User: The target is a DUF6504 domain-containing protein from the Microgenomates group: MYEEINERVTVVAVFKNGHALPYLFNWRGRKYRVEEVNLEHEERRGDELLFCYSISAGGNAYELSFNNRHLVWTLERVWQ
The starting binder is an antibody Fv: VH: EVQLVESGGGLIQPGGSLRLSCAASGLTVGSYGMSWVRQAPGKGLEWVSVILLGGLIGYADSVKGRFTISRDNSKNTLYLQMNSLRAEDTAVYYCARLAQERESWGQGTLVTVSS VL: DIQMTQSPSSLSASVGDRVTITCQASQDDYALFNWYQQKPGKAPKLLIYDASIATTGVPSRFSGSGSGTDFTFTISSLQPEDIATYYCQQEKLFTWTFGQGTRLEIK

Predicted complex (target, then binder):
Amino acid sequence: MYEEINERVTVVAVFKNGHALPYLFNWRGRKYRVEEVNLEHEERRGDELLFCYSISAGGNAYELSFNNRHLVWTLERVWQ
Amino acid sequence: EVQLVESGGGLIQPGGSLRLSCAASGLTVGSYGMSWVRQAPGKGLEWVSVILLGGLIGYADSVKGRFTISRDNSKNTLYLQMNSLRAEDTAVYYCARLAQERESWGQGTLVTVSS
Amino acid sequence: DIQMTQSPSSLSASVGDRVTITCQASQDDYALFNWYQQKPGKAPKLLIYDASIATTGVPSRFSGSGSGTDFTFTISSLQPEDIATYYCQQEKLFTWTFGQGTRLEIK
């Protein structure tokens, strides 16, 4: 069971060889270390391309997206 | 059940080399950030090295240039290659899978560097 | 280059006492701050992460608080099994630092 969040978050990420990996995100004042990236995929929304990450942090699963056009990270959903 | 088992410790003379291994079960080493932390006898904890997701690596200044962290996903094992060993490297070496809710540590392996 | 300062270095208290350990760390909005317990002869165990969140299964007598540079770890009512050395720890992307530790004994 998951919940749609769709909130902008601050992310510490490393960019290497044209690839981004999130390390840490701040959501509602709490810091979450990315402990595992379970899946990566790309998603097109209109004329924008999103880089999506299913990740584990603090015992829960999250989906983050990165819009490389606007340089914005979004927390899309949470599983509990 | 997650288990981490360190091995490869022992007695070595200054200037020597050792390779420590951390065999994992119940988790996939390549899927997690992993760390080495050491503790000299009677002393506190000292971080040594980390390998993060994507193969990103950090070292403590005291070991940089002498120690190399690596992993072999086919053997599900984390390694620490220690070269140019010094007396101050004498410690119990722990490996850990760092996680806020399910952090796992091994029981440690002793490295003694003495003439 | 700011080192972590943990106080006290050792502490002796009676069962039932409230125990408080403090740690000063560098200000870093992108760092995580944690508390570890290490019992004699054992590997360290993470008790508190992100300053105040107890790991699942940690007894309710253990708590953490603080932000910025000043952090506090509290045992509300000391139990015999709490004999251990306690460490604060700050985690940054490529740099991790432990405090020097506080050795806790029962009177």
Where do they meet?

Reply: Mostly along the target's strands, where Val12, Val14, Tyr23 and Leu24 offer a hydrophobic surface and Arg30 through Glu36 form a highly charged stretch. All structures and binding effects here come from computation rather than experiment. Binder residues are marked VH or VL, and numbering is sequential along each chain.

User: VL Ile53, in CDR-L2, rests against target Arg30. What is the expected outcome of Ile53Gln?

Reply: Binding is likely comparable, so the parent sequence, meaning the best design so far, stays. Glutamine also lies against Arg30, suggesting that this contact does not require a hydrophobic side chain.

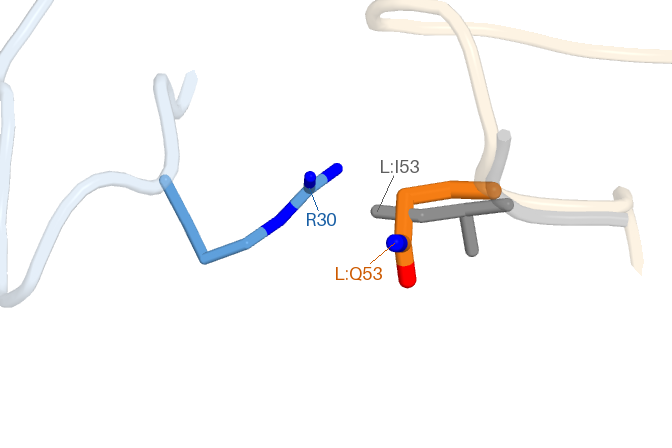
VL Ile53Gln beside target Arg30, with the old side chain gray, the new one orange and the target blue. The close-ups each come from a single predicted structure, whose polar contacts are dashed; only those that persist from model to model count as bonds in the text.

User: VH Gln100, in CDR-H3, makes a backbone hydrogen bond to target Glu35. Does Gln100Glu give the target a stronger partner?

Reply: Yes, a stronger one is predicted, and this mutant becomes the parent sequence. Glutamate keeps the backbone bond, forms a salt bridge with target Arg30 and touches Gly58. Elsewhere, VH Leu53 and Leu56 gain contacts with target Tyr23, while VL Glu91 loses its hydrogen bond there. Together, the gains may outweigh placing a negative charge near Glu35.

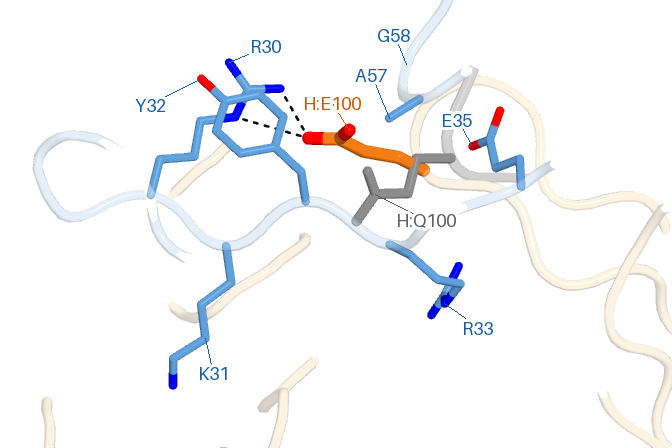
VH Gln100Glu with target Arg30, Arg33, Glu35 and Gly58.

User: VL Leu32, in CDR-L1, sits against target Leu24 and Lys31. Does Leu32Arg raise, lower or preserve binding?

Reply: It lowers predicted binding sharply. No reliable arrangement of the complex emerges, so the new contacts are unknown. A long, positive side chain plausibly fits poorly between a leucine and a lysine.

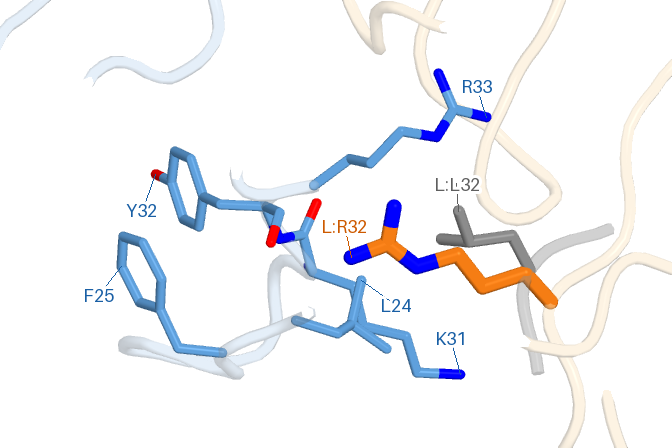
VL Leu32Arg laid onto the parent sequence's pose, with target Leu24, Lys31 and Arg33.

User: VH Tyr32 in CDR-H1 contacts target Glu35, VL Ile53 contacts target Arg30, and VL Trp96 in CDR-L3 has no consistent partner. Do VH Tyr32His, VL Ile53Val and VL Trp96Ile together do anything to binding?

Reply: Yes, they are predicted to strengthen it, and all are carried forward. Histidine only grazes target Glu35 and Glu36, valine keeps the Arg30 contact, and isoleucine finds no lasting partner. Some contacts disappear, including a hydrogen bond from VL Tyr49 to the target's Lys31 backbone. The contacts do not explain the gain, and no single change can take credit.

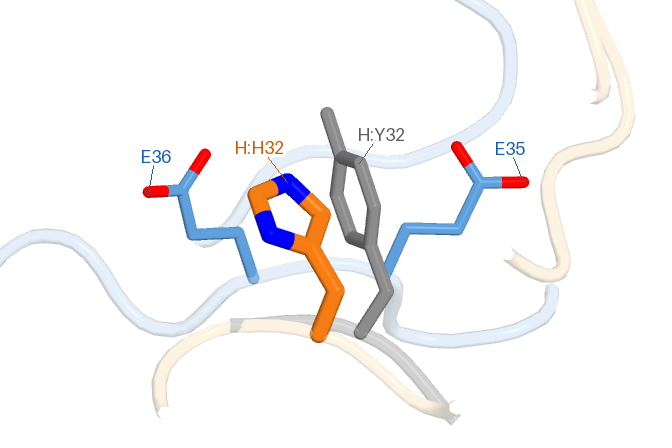
VH Tyr32His with target Glu35 and Glu36.

User: VL Tyr30, in CDR-L1, leans on target Val12. How should Tyr30Leu compare with the parent sequence?

Reply: Binding is likely to be greatly impaired. Leucine still reaches Val12, though VH Leu56 loses target Tyr23. The broad aromatic ring may cover this surface better, but the contacts hardly account for so large a drop.

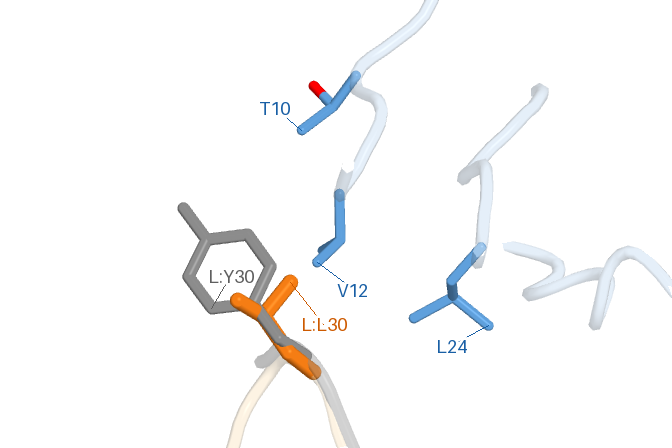
VL Tyr30Leu with target Thr10, Val12 and Leu24.

User: VH Leu53, in CDR-H2, makes a backbone hydrogen bond to target Tyr23 and touches Val34, Glu35 and Glu36. VL Leu32 meets target Leu24, Lys31 and Arg33, while VL Leu93 in CDR-L3 meets target Tyr23. Do VH Leu53Trp, VL Leu32Tyr and VL Leu93Lys make a stronger partner?

Reply: No, a far weaker one is predicted, with no dependable placement on the target. Larger rings and a charge may disrupt the fit of these leucines, although this mutant cannot separate their effects.

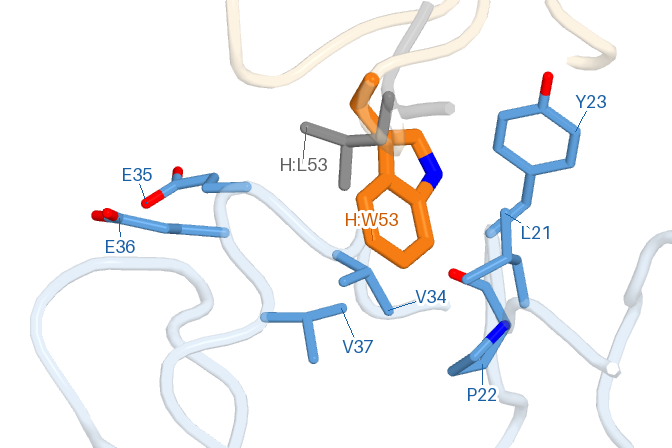
VH Leu53Trp with target Tyr23, Val34, Glu35 and Glu36.

User: VH Leu56 in CDR-H2 contacts target Val14 and Tyr23, and VH Leu98 in CDR-H3 skims target Arg33 and Glu35. VL Asp50 in CDR-L2 forms a salt bridge with target Arg30 and hydrogen-bonds to the Lys31 backbone. Do VH Leu56Ile, VH Leu98Ile and VL Asp50Trp raise, lower or preserve binding?

Reply: They lower it greatly in the predictions. VH Ile56 keeps only Val14, while VH Ile98 gains a backbone hydrogen bond to Arg33. Tryptophan spreads over target Arg30, Tyr32, Ala57 and Gly58 without aspartate's polar bonds. Losing those may be costly despite new salt bridges elsewhere, but that change is not isolated.

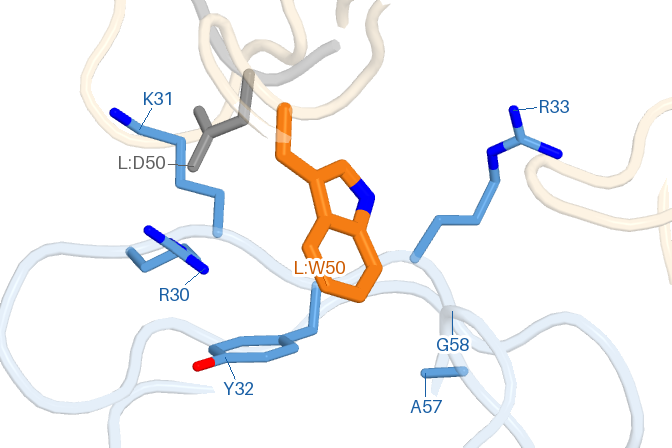
VL Asp50Trp with target Arg30, Lys31, Tyr32, Ala57 and Gly58.

User: VH Ala99 in CDR-H3 brushes target Arg33 and Glu35. In CDR-L1, VL Leu32 contacts target Leu24, Lys31 and Arg33, and VL Asn34 just reaches that arginine. Do VH Ala99Ser, VL Leu32Val and VL Asn34Tyr affect binding at all?

Reply: Not really: the set is predicted to be neutral, and the parent sequence stays. Serine hydrogen-bonds to Glu35, valine retains Leu24 and Lys31, and tyrosine remains marginal. VH Leu52 and Leu53 lose contacts with target Tyr23, so gains and losses may cancel.

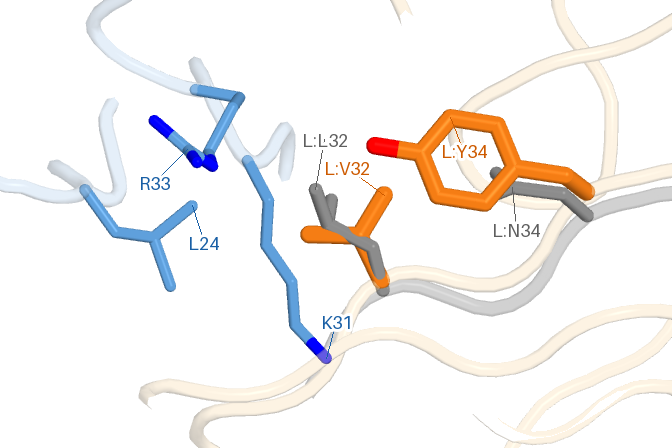
VL Leu32Val and Asn34Tyr with target Leu24, Lys31 and Arg33.

User: VL Leu93 lies against target Tyr23. What is expected of Leu93Asp?

Reply: Binding is likely much weaker. Aspartate holds no persistent target contact, and VH Leu53 and Leu56 also lose interactions with Tyr23. A short, charged group that favors water is probably a poor replacement for leucine against an aromatic ring.

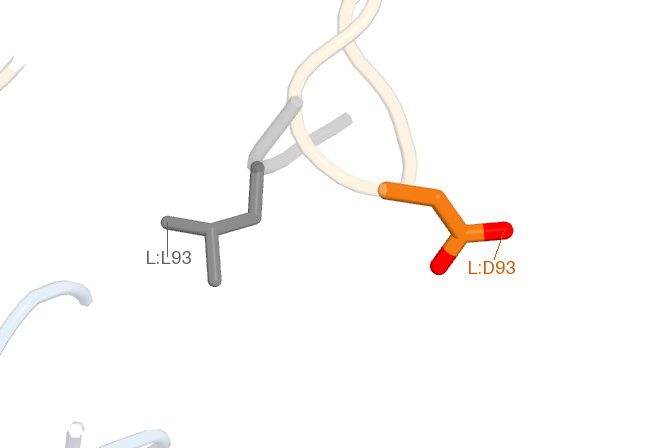
VL Leu93Asp, with the earlier binder laid onto the mutant's pose.

User: VL Tyr49, in the framework, makes only glancing contact with target Arg30. Does Tyr49Gly make a stronger partner?

Reply: No, a weaker one is expected. Glycine has no stable target contact, and VH Leu52 and Leu53 lose interactions with target Tyr23, although hydrogen bonds appear elsewhere. The ring may support the surrounding loops in a way flexible glycine cannot.

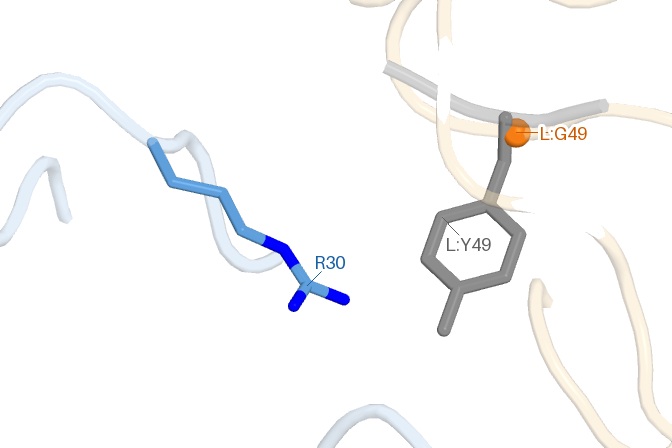
VL Tyr49Gly with target Arg30.

User: VH Leu53 bonds through its backbone to target Tyr23 and lies along Val34 to Glu36. Does Leu53Trp alone raise, lower or preserve binding?

Reply: It lowers modelled binding. Tryptophan keeps Val34 and reaches target Leu21, Pro22 and Val37, but gives up Glu35, Glu36 and the Tyr23 bond. VH Leu56 also loses Tyr23, suggesting that the bulky ring changes how CDR-H2 sits.

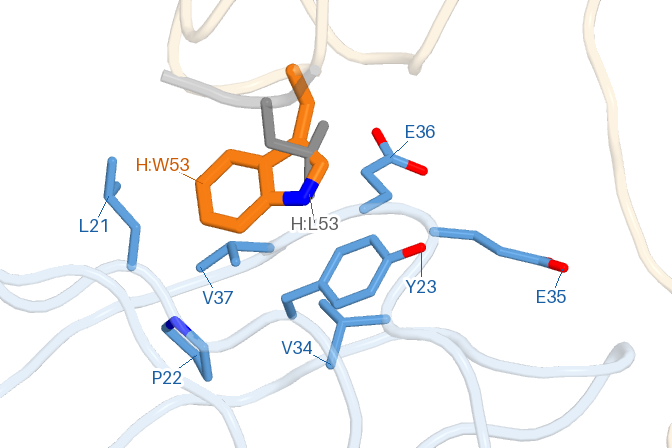
VH Leu53Trp with target Leu21, Pro22, Tyr23, Val34 and Val37.

User: VH Leu56 spans target Val14 and Tyr23. Does Leu56Phe do anything to binding?

Reply: Yes, it is predicted to weaken it. Phenylalanine keeps Val14 but trades Tyr23 for target Lys16, and VH Leu53 loses its backbone bond to Tyr23. Both side chains are hydrophobic, so shape seems to matter.

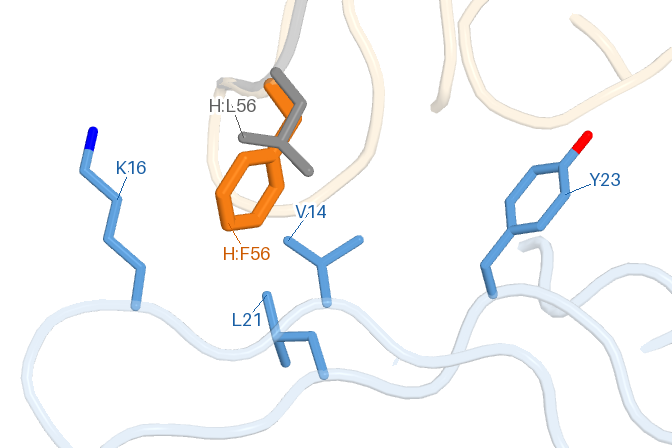
VH Leu56Phe with target Val14, Lys16, Leu21 and Tyr23.

User: VL Ala31, in CDR-L1, makes a backbone hydrogen bond to target Lys31. What is the expected outcome of Ala31Pro?

Reply: Binding is likely to be severely impaired. The bond disappears and proline scarcely reaches Lys31, even as VL Tyr30 gains target Thr10 and Leu24. Proline lacks an amide hydrogen and restricts backbone angles, either of which could spoil this pairing.

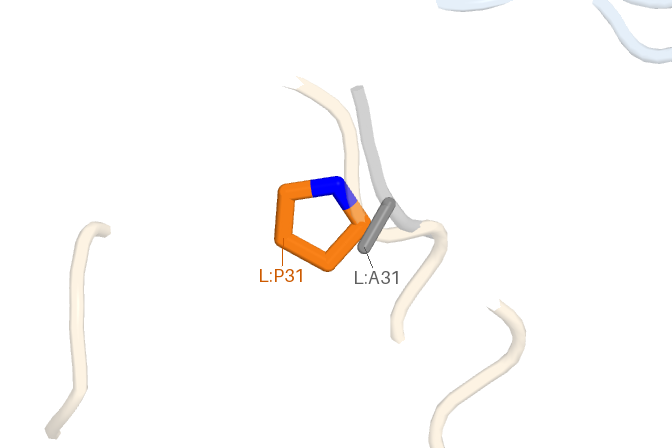
Close-up of VL Ala31Pro.

User: VH Ser31 in CDR-H1 grazes target Glu35 and Glu36, VH Leu56 contacts target Val14 and Tyr23, and VL Asp29 in CDR-L1 brushes target Lys31. Do VH Ser31Thr, VH Leu56Ile and VL Asp29Asn give a stronger partner?

Reply: No, the prediction is a weaker one. Threonine and asparagine stay peripheral, while isoleucine again keeps Val14 and loses Tyr23. Its different branching may be responsible, but the accompanying changes leave that uncertain.

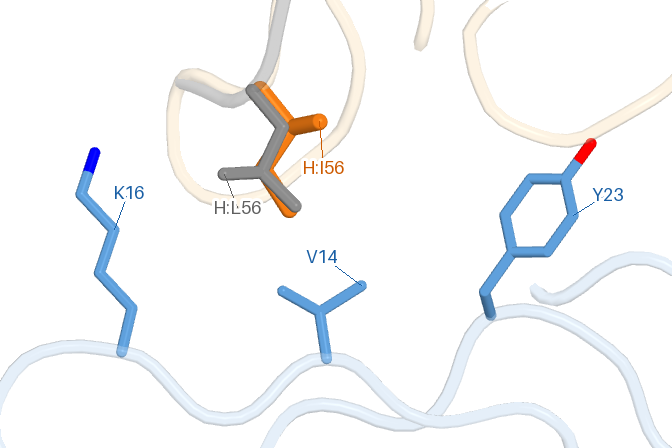
VH Leu56Ile with target Val14, Lys16 and Tyr23.

User: VH Glu100 now touches target Arg33 and hydrogen-bonds to that residue's backbone. Its own backbone bonds to target Glu35, whose like charge is close. Does Glu100Leu raise, lower or preserve binding?

Reply: It preserves predicted binding, and the parent sequence keeps glutamate. Leucine retains the Arg33 packing and the backbone bond to Glu35, so charge appears dispensable in this background. Relief from repulsion may offset the losses, which include the Arg33 hydrogen bond and contacts from VH Leu53 and Leu56 to target Tyr23.

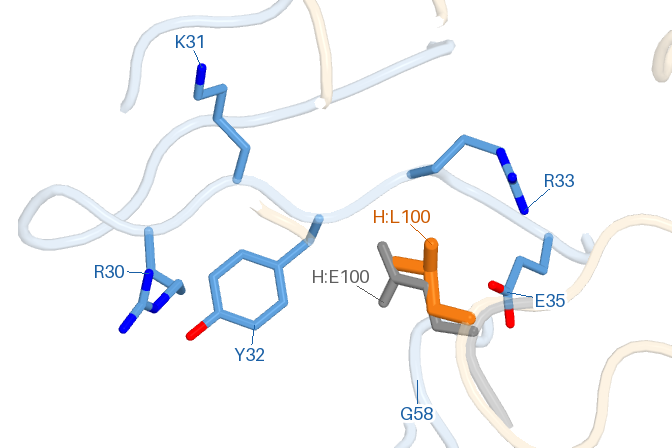
VH Glu100Leu with target Arg30, Arg33, Glu35 and Gly58.

User: VH Leu98 only skims target Arg33 and Glu35. Does Leu98Pro affect binding at all?

Reply: Yes, it strengthens computed binding and is carried forward. Proline's own contacts remain faint, but VH His32 gains target Glu36, and VL Tyr49 regains its bond to the target's Lys31 backbone. VH Glu100 touches target Gly58, its charge no longer close to Glu35. Proline may hold CDR-H3 in a favorable shape.

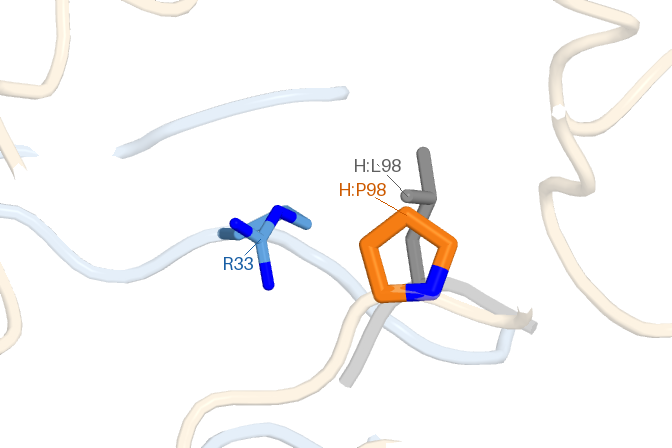
VH Leu98Pro with target Arg33.

User: Which design is best overall?

Reply: The one carrying VH Tyr32His, Leu98Pro and Gln100Glu with VL Ile53Val and Trp96Ile. Its interface is confidently modelled, and it is predicted to bind far better than the start: VH: EVQLVESGGGLIQPGGSLRLSCAASGLTVGSHGMSWVRQAPGKGLEWVSVILLGGLIGYADSVKGRFTISRDNSKNTLYLQMNSLRAEDTAVYYCARPAEERESWGQGTLVTVSS VL: DIQMTQSPSSLSASVGDRVTITCQASQDDYALFNWYQQKPGKAPKLLIYDASVATTGVPSRFSGSGSGTDFTFTISSLQPEDIATYYCQQEKLFTITFGQGTRLEIK

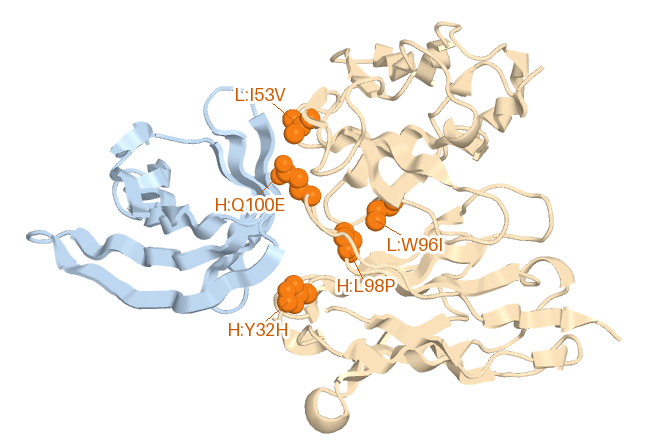
The whole final complex, with the target pale blue, the binder pale orange and side chains that differ from the start as orange spheres.

User: What does this target want from a binder?

Reply: On the hydrophobic surface, the predictions favor leucines at VH 53, VH 56 and VL 93 around target Tyr23, tyrosine at VL 30 against target Val12, and a modest aliphatic side chain at VL 32 beside target Leu24.

Along the charged stretch, they favor hydrogen bonds involving the backbone: VL Ala31, Tyr49 and Asp50 with target Lys31, and VH 100 with target Glu35. Acidic VL Asp50 and Glu91 complement target Lys31 and Arg33, while proline at VH 98 seems to help indirectly. VH 100 accepts glutamate or leucine, and VL 53 also tolerates variety.

They disfavor large aromatics at VH 53 or 56, arginine at VL 32, aspartate at VL 93, proline at VL 31, and removing the rings at VL 30 or 49.